Target, a DinB superfamily protein from Bacteroidota: MKLAQQLANRLNEVLINGKWVTGTNIKSEIINLDWKTATKKINNLNSIADLVFHIDYYIAGVLNVLEGGDLEIKDKFSFNYPPIKSKKDWNALVSKFCKDSEKFITLVSNFTDKELKNSFVNPKYGDFYRNINVIIEHSYYHFGQIILLKKMLKPITKD

Starting design, a 79-residue minibinder: MRDLEELPDEELLELAEELDRDMYILERGYFNIKGDPNENDDFSYSLGGEAEDVIEVVEEFIEALYDYYERRQAEAAES

Folding the sequences together gives this model.
């Protein structure tokens, strides 16, 4: 299996349609989540919505580079998004996450081994292989936080 | 936060055990990606906070689950 396909498979596992590691994936955990739960903050922790935006911020930024654009994202803006005030706002964020993730997975799957060794924008950022792996690891880290938050926030509606 | 009083006794314990297992995975460093060599740059895949802050909140919640369970057992024994 080509290295790019292995990376794409790992991205798909954490973001969209996997059960490896946690038995689930980010899309499955957020797609039907109530927007008031998604925006709830426990103490000073990031909300689930904060984390979904934050994960997608880096995916979208790197996706732009894969599409021939500049690296325009900066860490200080990685939680800077319009307030979510409705189900519609939440669904838009979830939809953007899914769309960016699927497009990113597709583009990653098309890399050659040579292209993966190319410098990502600037040699100080390493190569494309390194950056795609960091996105996978970064996504798993925040996914763990989402799972923990969901378990603490889930409303109790027993029949 | 969940309303713990509405959880059945066995679900209080099950939830505590689930959180403890999930938190253990977070603590292993699998999710503890640190310090890309670009730490002095505007772009480094920020973690947006410290893992310890999340762990502390989860540990307090686990403790609350066990406290609710223990109080219910004590009340049942008194009735």

The site lies across several target helices and their neighboring loops. Two binder helices cover a largely nonpolar patch around target Tyr141, Leu148 and Met152, while the long loop between them reaches toward target Tyr58, Asp75 and His138. All structures and effects here come from computation, and none has been measured in an experiment.

Each candidate is made from, and compared with, the baseline: the best design so far.

## Candidate 1: binder positions 32 and 45

Q: What happens with leucine in place of Asn32 and glutamine in place of Tyr45?

A: Predicted affinity decreases. Binder Tyr45, in the long loop, packs against target Tyr58, Val62, Val134, Ile135 and His138 and hydrogen-bonds to Asn131. Glutamine keeps none of this, and position 32, in the first helix, has no stable contact either way. Losing the ring is the likely cause, though the replacements are not separated.

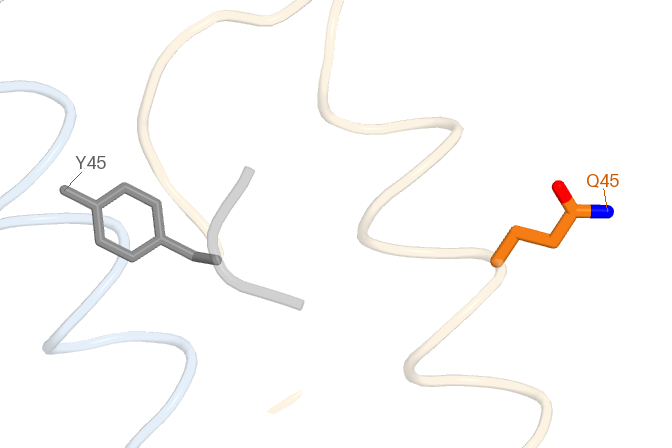
Glutamine in place of binder Tyr45, with the old binder overlaid on the new pose, the old side chain gray, the new one orange and no target residue (blue in these close-ups) near enough to draw. These views use one predicted model apiece and draw its polar contacts as dashes; the text goes by what most predictions agree on, which may be fewer bonds.

## Candidate 2: binder position 45

Q: How does leucine in place of Tyr45 fare alone?

A: It is predicted to bind far more weakly, and no reliable pose emerges. Leucine is nonpolar but shorter than tyrosine and has no hydroxyl, so this pocket probably needs more than hydrophobicity.

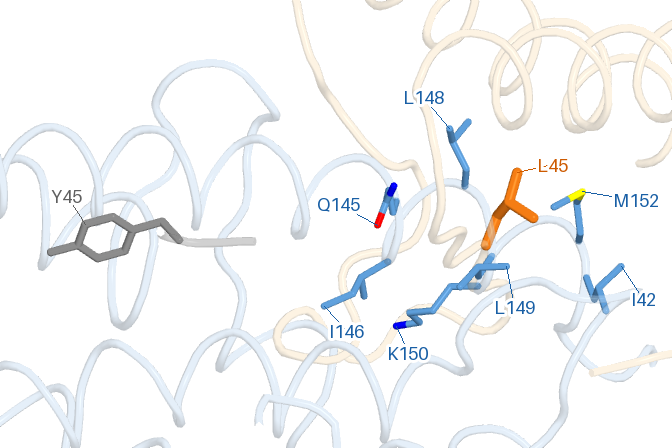
Leucine in place of binder Tyr45, overlaid on the baseline pose, with target residues including Ile42, Gln145, Leu148 and Met152.

## Candidate 3: binder positions 19 and 45

Q: What about aspartate in place of Leu19 and isoleucine in place of Tyr45?

A: This candidate scores far below the baseline, and its placement on the target is uncertain. Isoleucine shares leucine's lack of a ring and hydroxyl. Aspartate puts a charge where binder Leu19, in the first helix, rests against target Lys151 and Met152. Either could contribute.

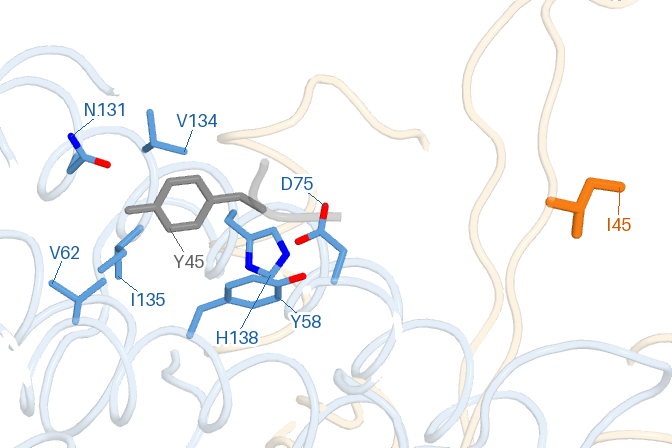
Isoleucine in place of binder Tyr45, overlaid on the baseline pose, with target residues including Tyr58, Val62, Asn131 and His138.

## Candidate 4: binder position 33

Q: What does tyrosine in place of Ile33 do?

A: Predicted affinity increases, and this becomes the baseline. At the start of the binder's long loop, isoleucine touches target Glu137 and His138, whereas tyrosine lies against Val134 and Glu137. The longer, flatter side chain plausibly covers more nonpolar surface while tolerating the charged neighbor.

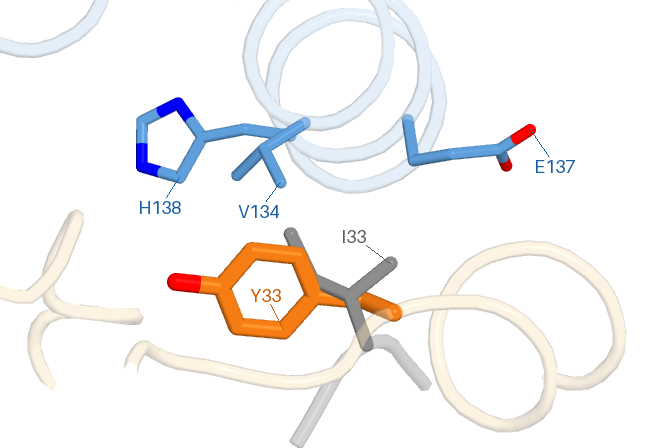
Tyrosine in place of binder Ile33, with target Val134, Glu137 and His138.

## Candidate 5: binder positions 26 and 54

Q: What follows from phenylalanine in place of Leu26 and threonine in place of Val54?

A: The candidate is expected to be a stronger binder, and both replacements carry forward. In the first helix, binder Phe26 keeps leucine's contacts with target Tyr141, Gln145 and Leu148 and adds Gly144, whose lack of a side chain may leave room for a ring. In the second helix, threonine turns valine's packing against target Gln145 into a hydrogen bond. Binder Glu50 also gains contacts with target Leu45 and Asn46, so the credit cannot be divided.

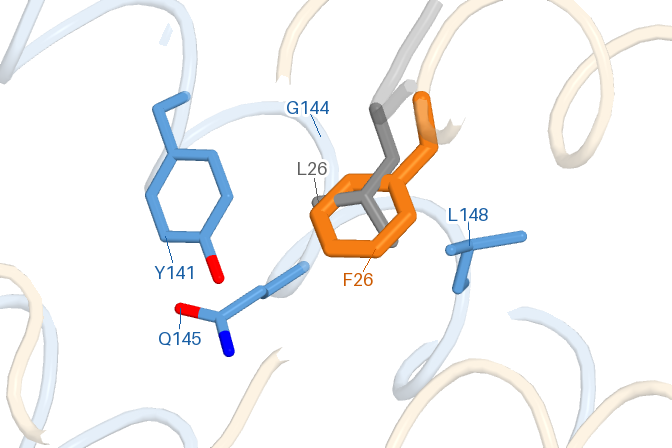
Phenylalanine in place of binder Leu26, with target Tyr141, Gly144, Gln145 and Leu148.

## Candidate 6: binder positions 50 and 51

Q: How do asparagine in place of Glu50 and methionine in place of Ala51 compare?

A: Together they score below the baseline. Binder Glu50, just before the second helix, packs against target Leu45 and Asn46 and hydrogen-bonds to the latter. Asparagine gives this up and only grazes target Tyr141. Methionine packs against that tyrosine more than alanine does, but apparently too little to compensate.

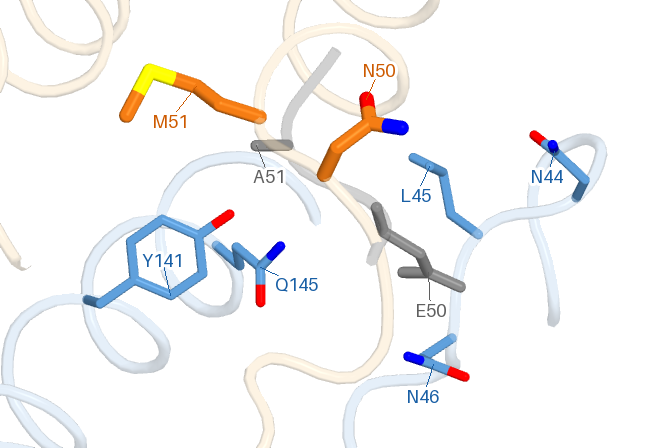
Asparagine in place of binder Glu50 and methionine in place of Ala51, with target Asn44, Leu45, Asn46, Tyr141 and Gln145.

## Candidate 7: binder position 32

Q: Does arginine in place of Asn32 change anything?

A: It is predicted to bind more weakly. Neither side chain holds a lasting contact with the target, and binder Leu19 even regains one with target Met152. The contacts do not explain this result.

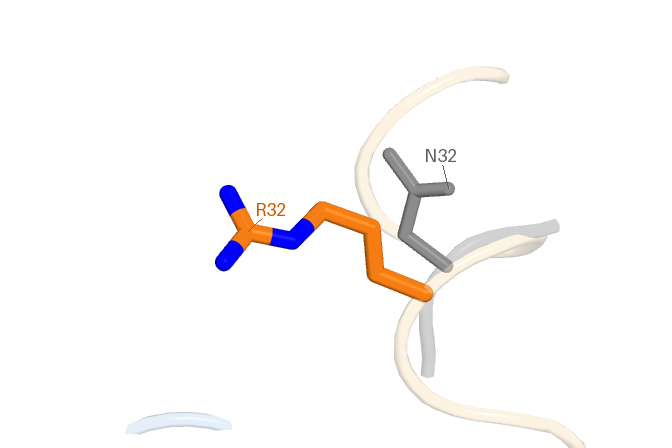
Arginine in place of binder Asn32, with no target residue near enough to draw.

## Candidate 8: binder positions 29 and 51

Q: What comes of alanine in place of Gly29 and phenylalanine in place of Ala51?

A: This pair is predicted to bind more tightly and becomes the baseline. In the first helix, alanine's methyl group meets target Tyr141, which glycine does not reach. Alanine also generally steadies a helix. Binder Phe51, like the alanine it replaces, only brushes that tyrosine. Elsewhere, binder Leu47 gains target His138 and binder Thr54 loses its hydrogen bond. Ala29 offers the clearer explanation, but is not tested alone.

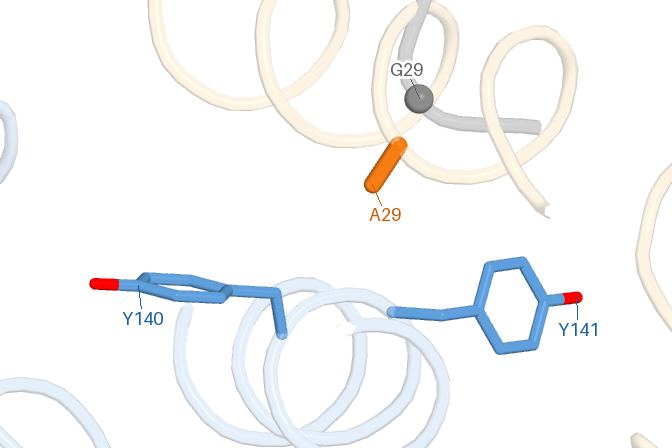
Alanine in place of binder Gly29, with target Tyr140 and Tyr141.

## Candidate 9: binder positions 23 and 47

Q: What is the effect of aspartate in place of Met23 and phenylalanine in place of Leu47?

A: Predicted affinity decreases sharply. Binder position 23, in the first helix, remains at the fringe of target Leu148, and loop position 47 still packs against target His138 and Tyr141. These unchanged partners leave the drop unexplained, although a charge in nonpolar surroundings or crowding by the ring is possible.

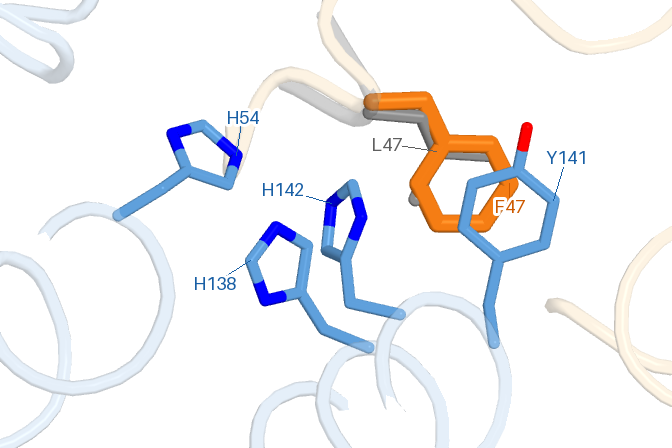
Phenylalanine in place of binder Leu47, with target His54, His138, Tyr141 and His142.

## Candidate 10: binder positions 38 and 56

Q: What happens with histidine in place of Asn38 and arginine in place of Glu56?

A: The candidate scores about level with the baseline, which stays. Neither the loop position nor the second-helix position engages the target consistently, before or after, which may be why even a charge reversal is tolerated.

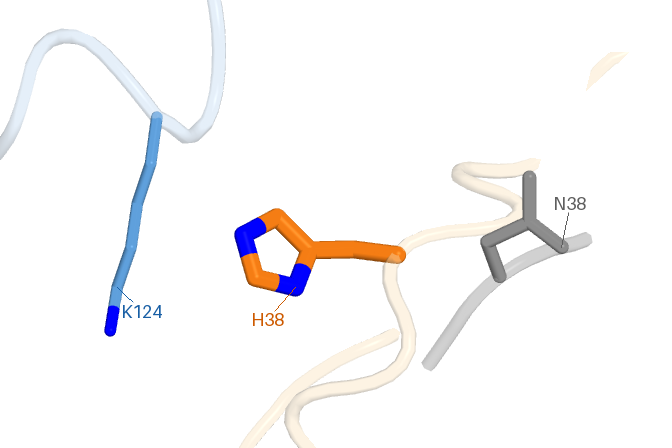
Histidine in place of binder Asn38, with target Lys124.

## Candidate 11: binder positions 3 and 43

Q: What about tryptophan in place of Asp3 and methionine in place of Phe43?

A: Predicted affinity is essentially unchanged, and neither is kept. Near the binder's N-terminus, tryptophan adds packing with target Leu153, Lys154 and Pro155. In the long loop, methionine retains phenylalanine's contacts with target Tyr58, Leu71, Ile73 and Tyr125 but loses Phe120. A gain and a loss may cancel, or both may be minor.

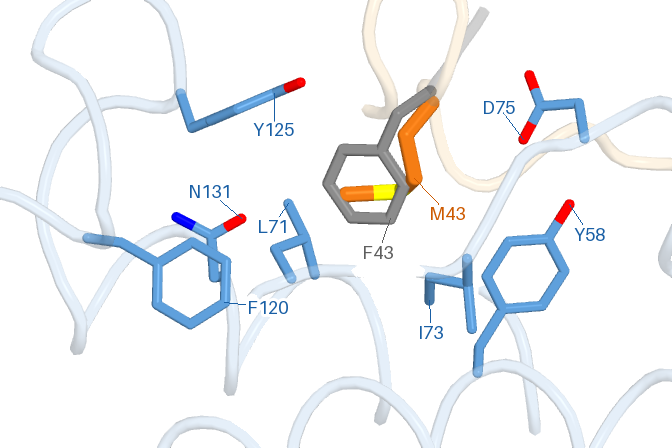
Methionine in place of binder Phe43, with target residues including Tyr58, Leu71, Ile73, Phe120 and Tyr125.

## Candidate 12: binder positions 33 and 45

Q: How does arginine in place of both Tyr33 and Tyr45 fare?

A: It is expected to be a much weaker binder. The pose shifts, and binder Arg45 holds none of tyrosine's contacts, as might be expected of a charge offered to a mostly nonpolar pocket. Binder Arg33 forms a salt bridge with target Glu137, but loses Val134 and His138 and sits near the like charge of target Arg130.

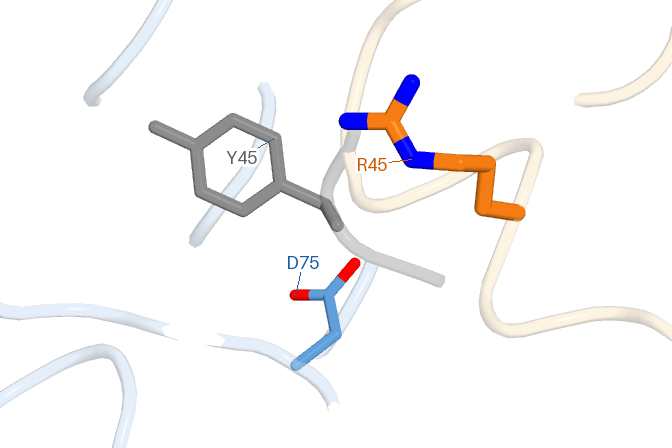
Arginine in place of binder Tyr45, with the old binder overlaid on the new pose and target Asp75 drawn.

## Candidate 13: binder positions 26 and 53

Q: What do tryptophan in place of Phe26 and glutamate in place of Asp53 do?

A: They score about the same as the baseline and are not adopted. Tryptophan keeps phenylalanine's packing partners and adds a hydrogen bond to the backbone of target Tyr141. Either acid at second-helix position 53 only skims target Leu45. The patch seems to accept a larger ring without rewarding it.

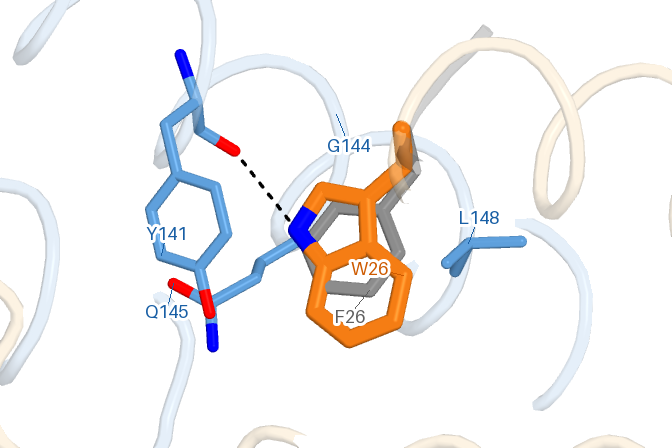
Tryptophan in place of binder Phe26, with target Tyr141, Gly144, Gln145 and Leu148.

## Candidate 14: binder positions 2 and 19

Q: What follows from phenylalanine in place of Arg2 and valine in place of Leu19?

A: Predicted affinity holds roughly steady, so the baseline stands. Binder position 2 trades packing on target Lys154 for glancing contact with Met152 and Ile156. The shorter valine keeps target Lys151 but loses Leu148 and Met152. New packing nearby, including binder Asp22 against target Leu148, may offset this.

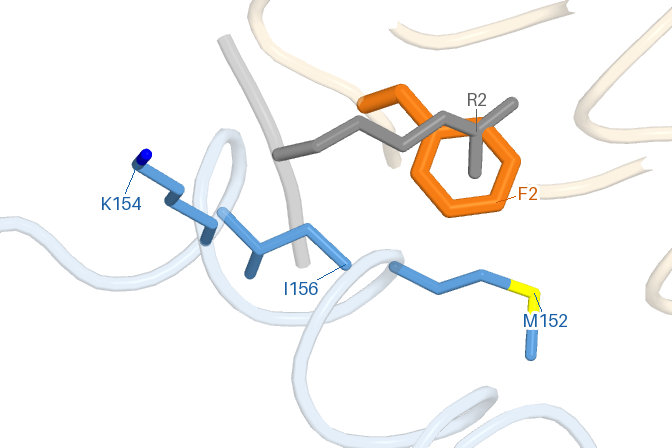
Phenylalanine in place of binder Arg2, with target Met152, Lys154 and Ile156.

## Candidate 15: binder position 38

Q: What does histidine in place of Asn38 do on its own?

A: It is predicted to bind about as tightly as the baseline and is set aside. Neither residue settles against the target, in agreement with candidate 10.

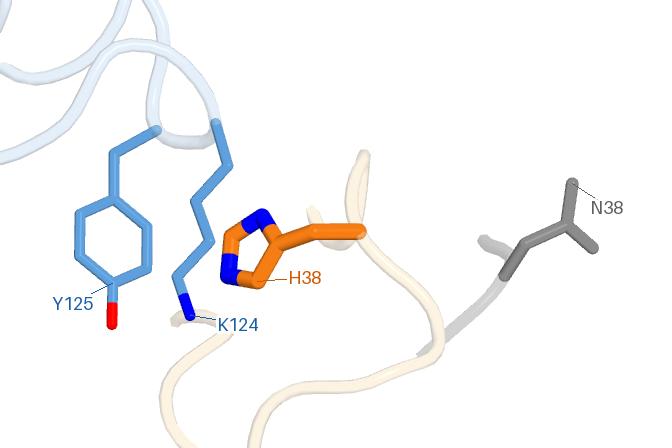
Histidine in place of binder Asn38, with the old binder overlaid on the new pose and target Lys124 and Tyr125 drawn.

## Candidate 16: binder position 50

Q: How does aspartate in place of Glu50 compare?

A: The two are expected to be similar binders, and glutamate stays. The shorter acid leaves target Leu45 and Asn46 and hydrogen-bonds to target Tyr141 and Gln145 instead, while binder Thr54 recovers its bond to Gln145. These new bonds may supply the compensation that asparagine lacks in candidate 6.

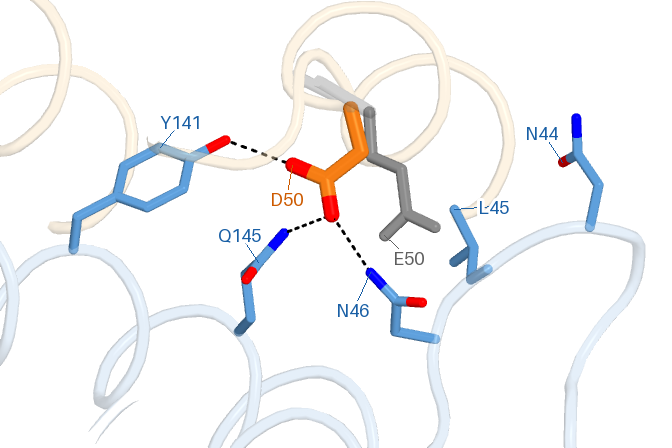
Aspartate in place of binder Glu50, with target Asn44, Leu45, Asn46, Tyr141 and Gln145.

## Candidate 17: binder positions 50 and 54

Q: What happens with lysine in place of Glu50 and arginine in place of Thr54?

A: Predicted affinity decreases greatly, and no dependable pose is found. Lysine cannot accept hydrogen bonds as an acid does, and arginine adds bulk and charge where threonine lightly touches target Leu45, Gln145 and Leu148. Either may disrupt the fit.

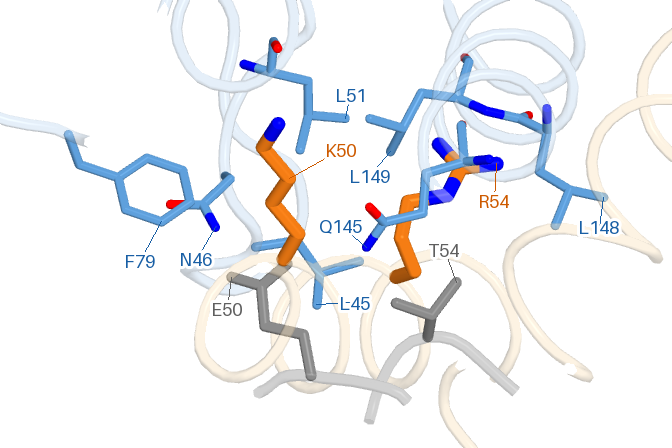
Lysine in place of binder Glu50 and arginine in place of Thr54, overlaid on the baseline pose, with target residues including Leu45, Asn46, Gln145 and Leu148.

## The resulting design

The best design is candidate 8, which carries Phe26, Ala29, Tyr33, Phe51 and Thr54. It is predicted to bind far more tightly than the starting design, and its interface is modelled with confidence.

Final sequence: MRDLEELPDEELLELAEELDRDMYIFERAYFNYKGDPNENDDFSYSLGGEFEDTIEVVEEFIEALYDYYERRQAEAAES

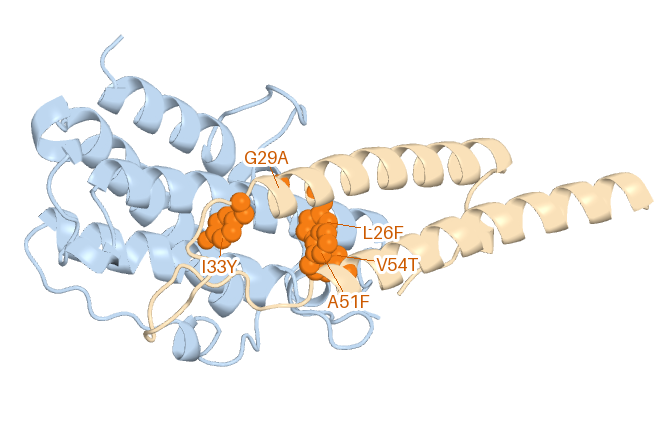
The whole final complex, with the target pale blue, the binder pale orange and side chains that differ from the start as orange spheres.

## What this target wants

Above all, the predictions favor keeping binder Tyr45, with its ring among target Tyr58, Val62, Val134 and Ile135 and its hydrogen bond to Asn131. Every candidate that replaces it scores lower. Next to it, binder Phe43 supplies nonpolar packing, and the backbone of binder Ser44 and Ser46 hydrogen-bonds to target Asp75, His54, Tyr58 and His138.

They also favor tyrosine at binder position 33, against target Val134 and Glu137. Around target Tyr141, the preferred combination is an aromatic ring at binder position 26, alanine at 29, leucine at 47 and an acid at 50. Phe51 and Thr54 arrive only in pairs, so their own value is unknown. Farther along, binder Leu19, Val57, Val58 and Phe61 cover target Met152, while binder Glu18 and Asp22 pair with target Lys151.

The predictions argue against aliphatic, amide or basic replacements at binder position 45, arginine at 32, aspartate at 23 together with phenylalanine at 47, and positive charges at 50 and 54 together. Extra contacts at the binder's N-terminus bring no predicted gain in the pairs tried.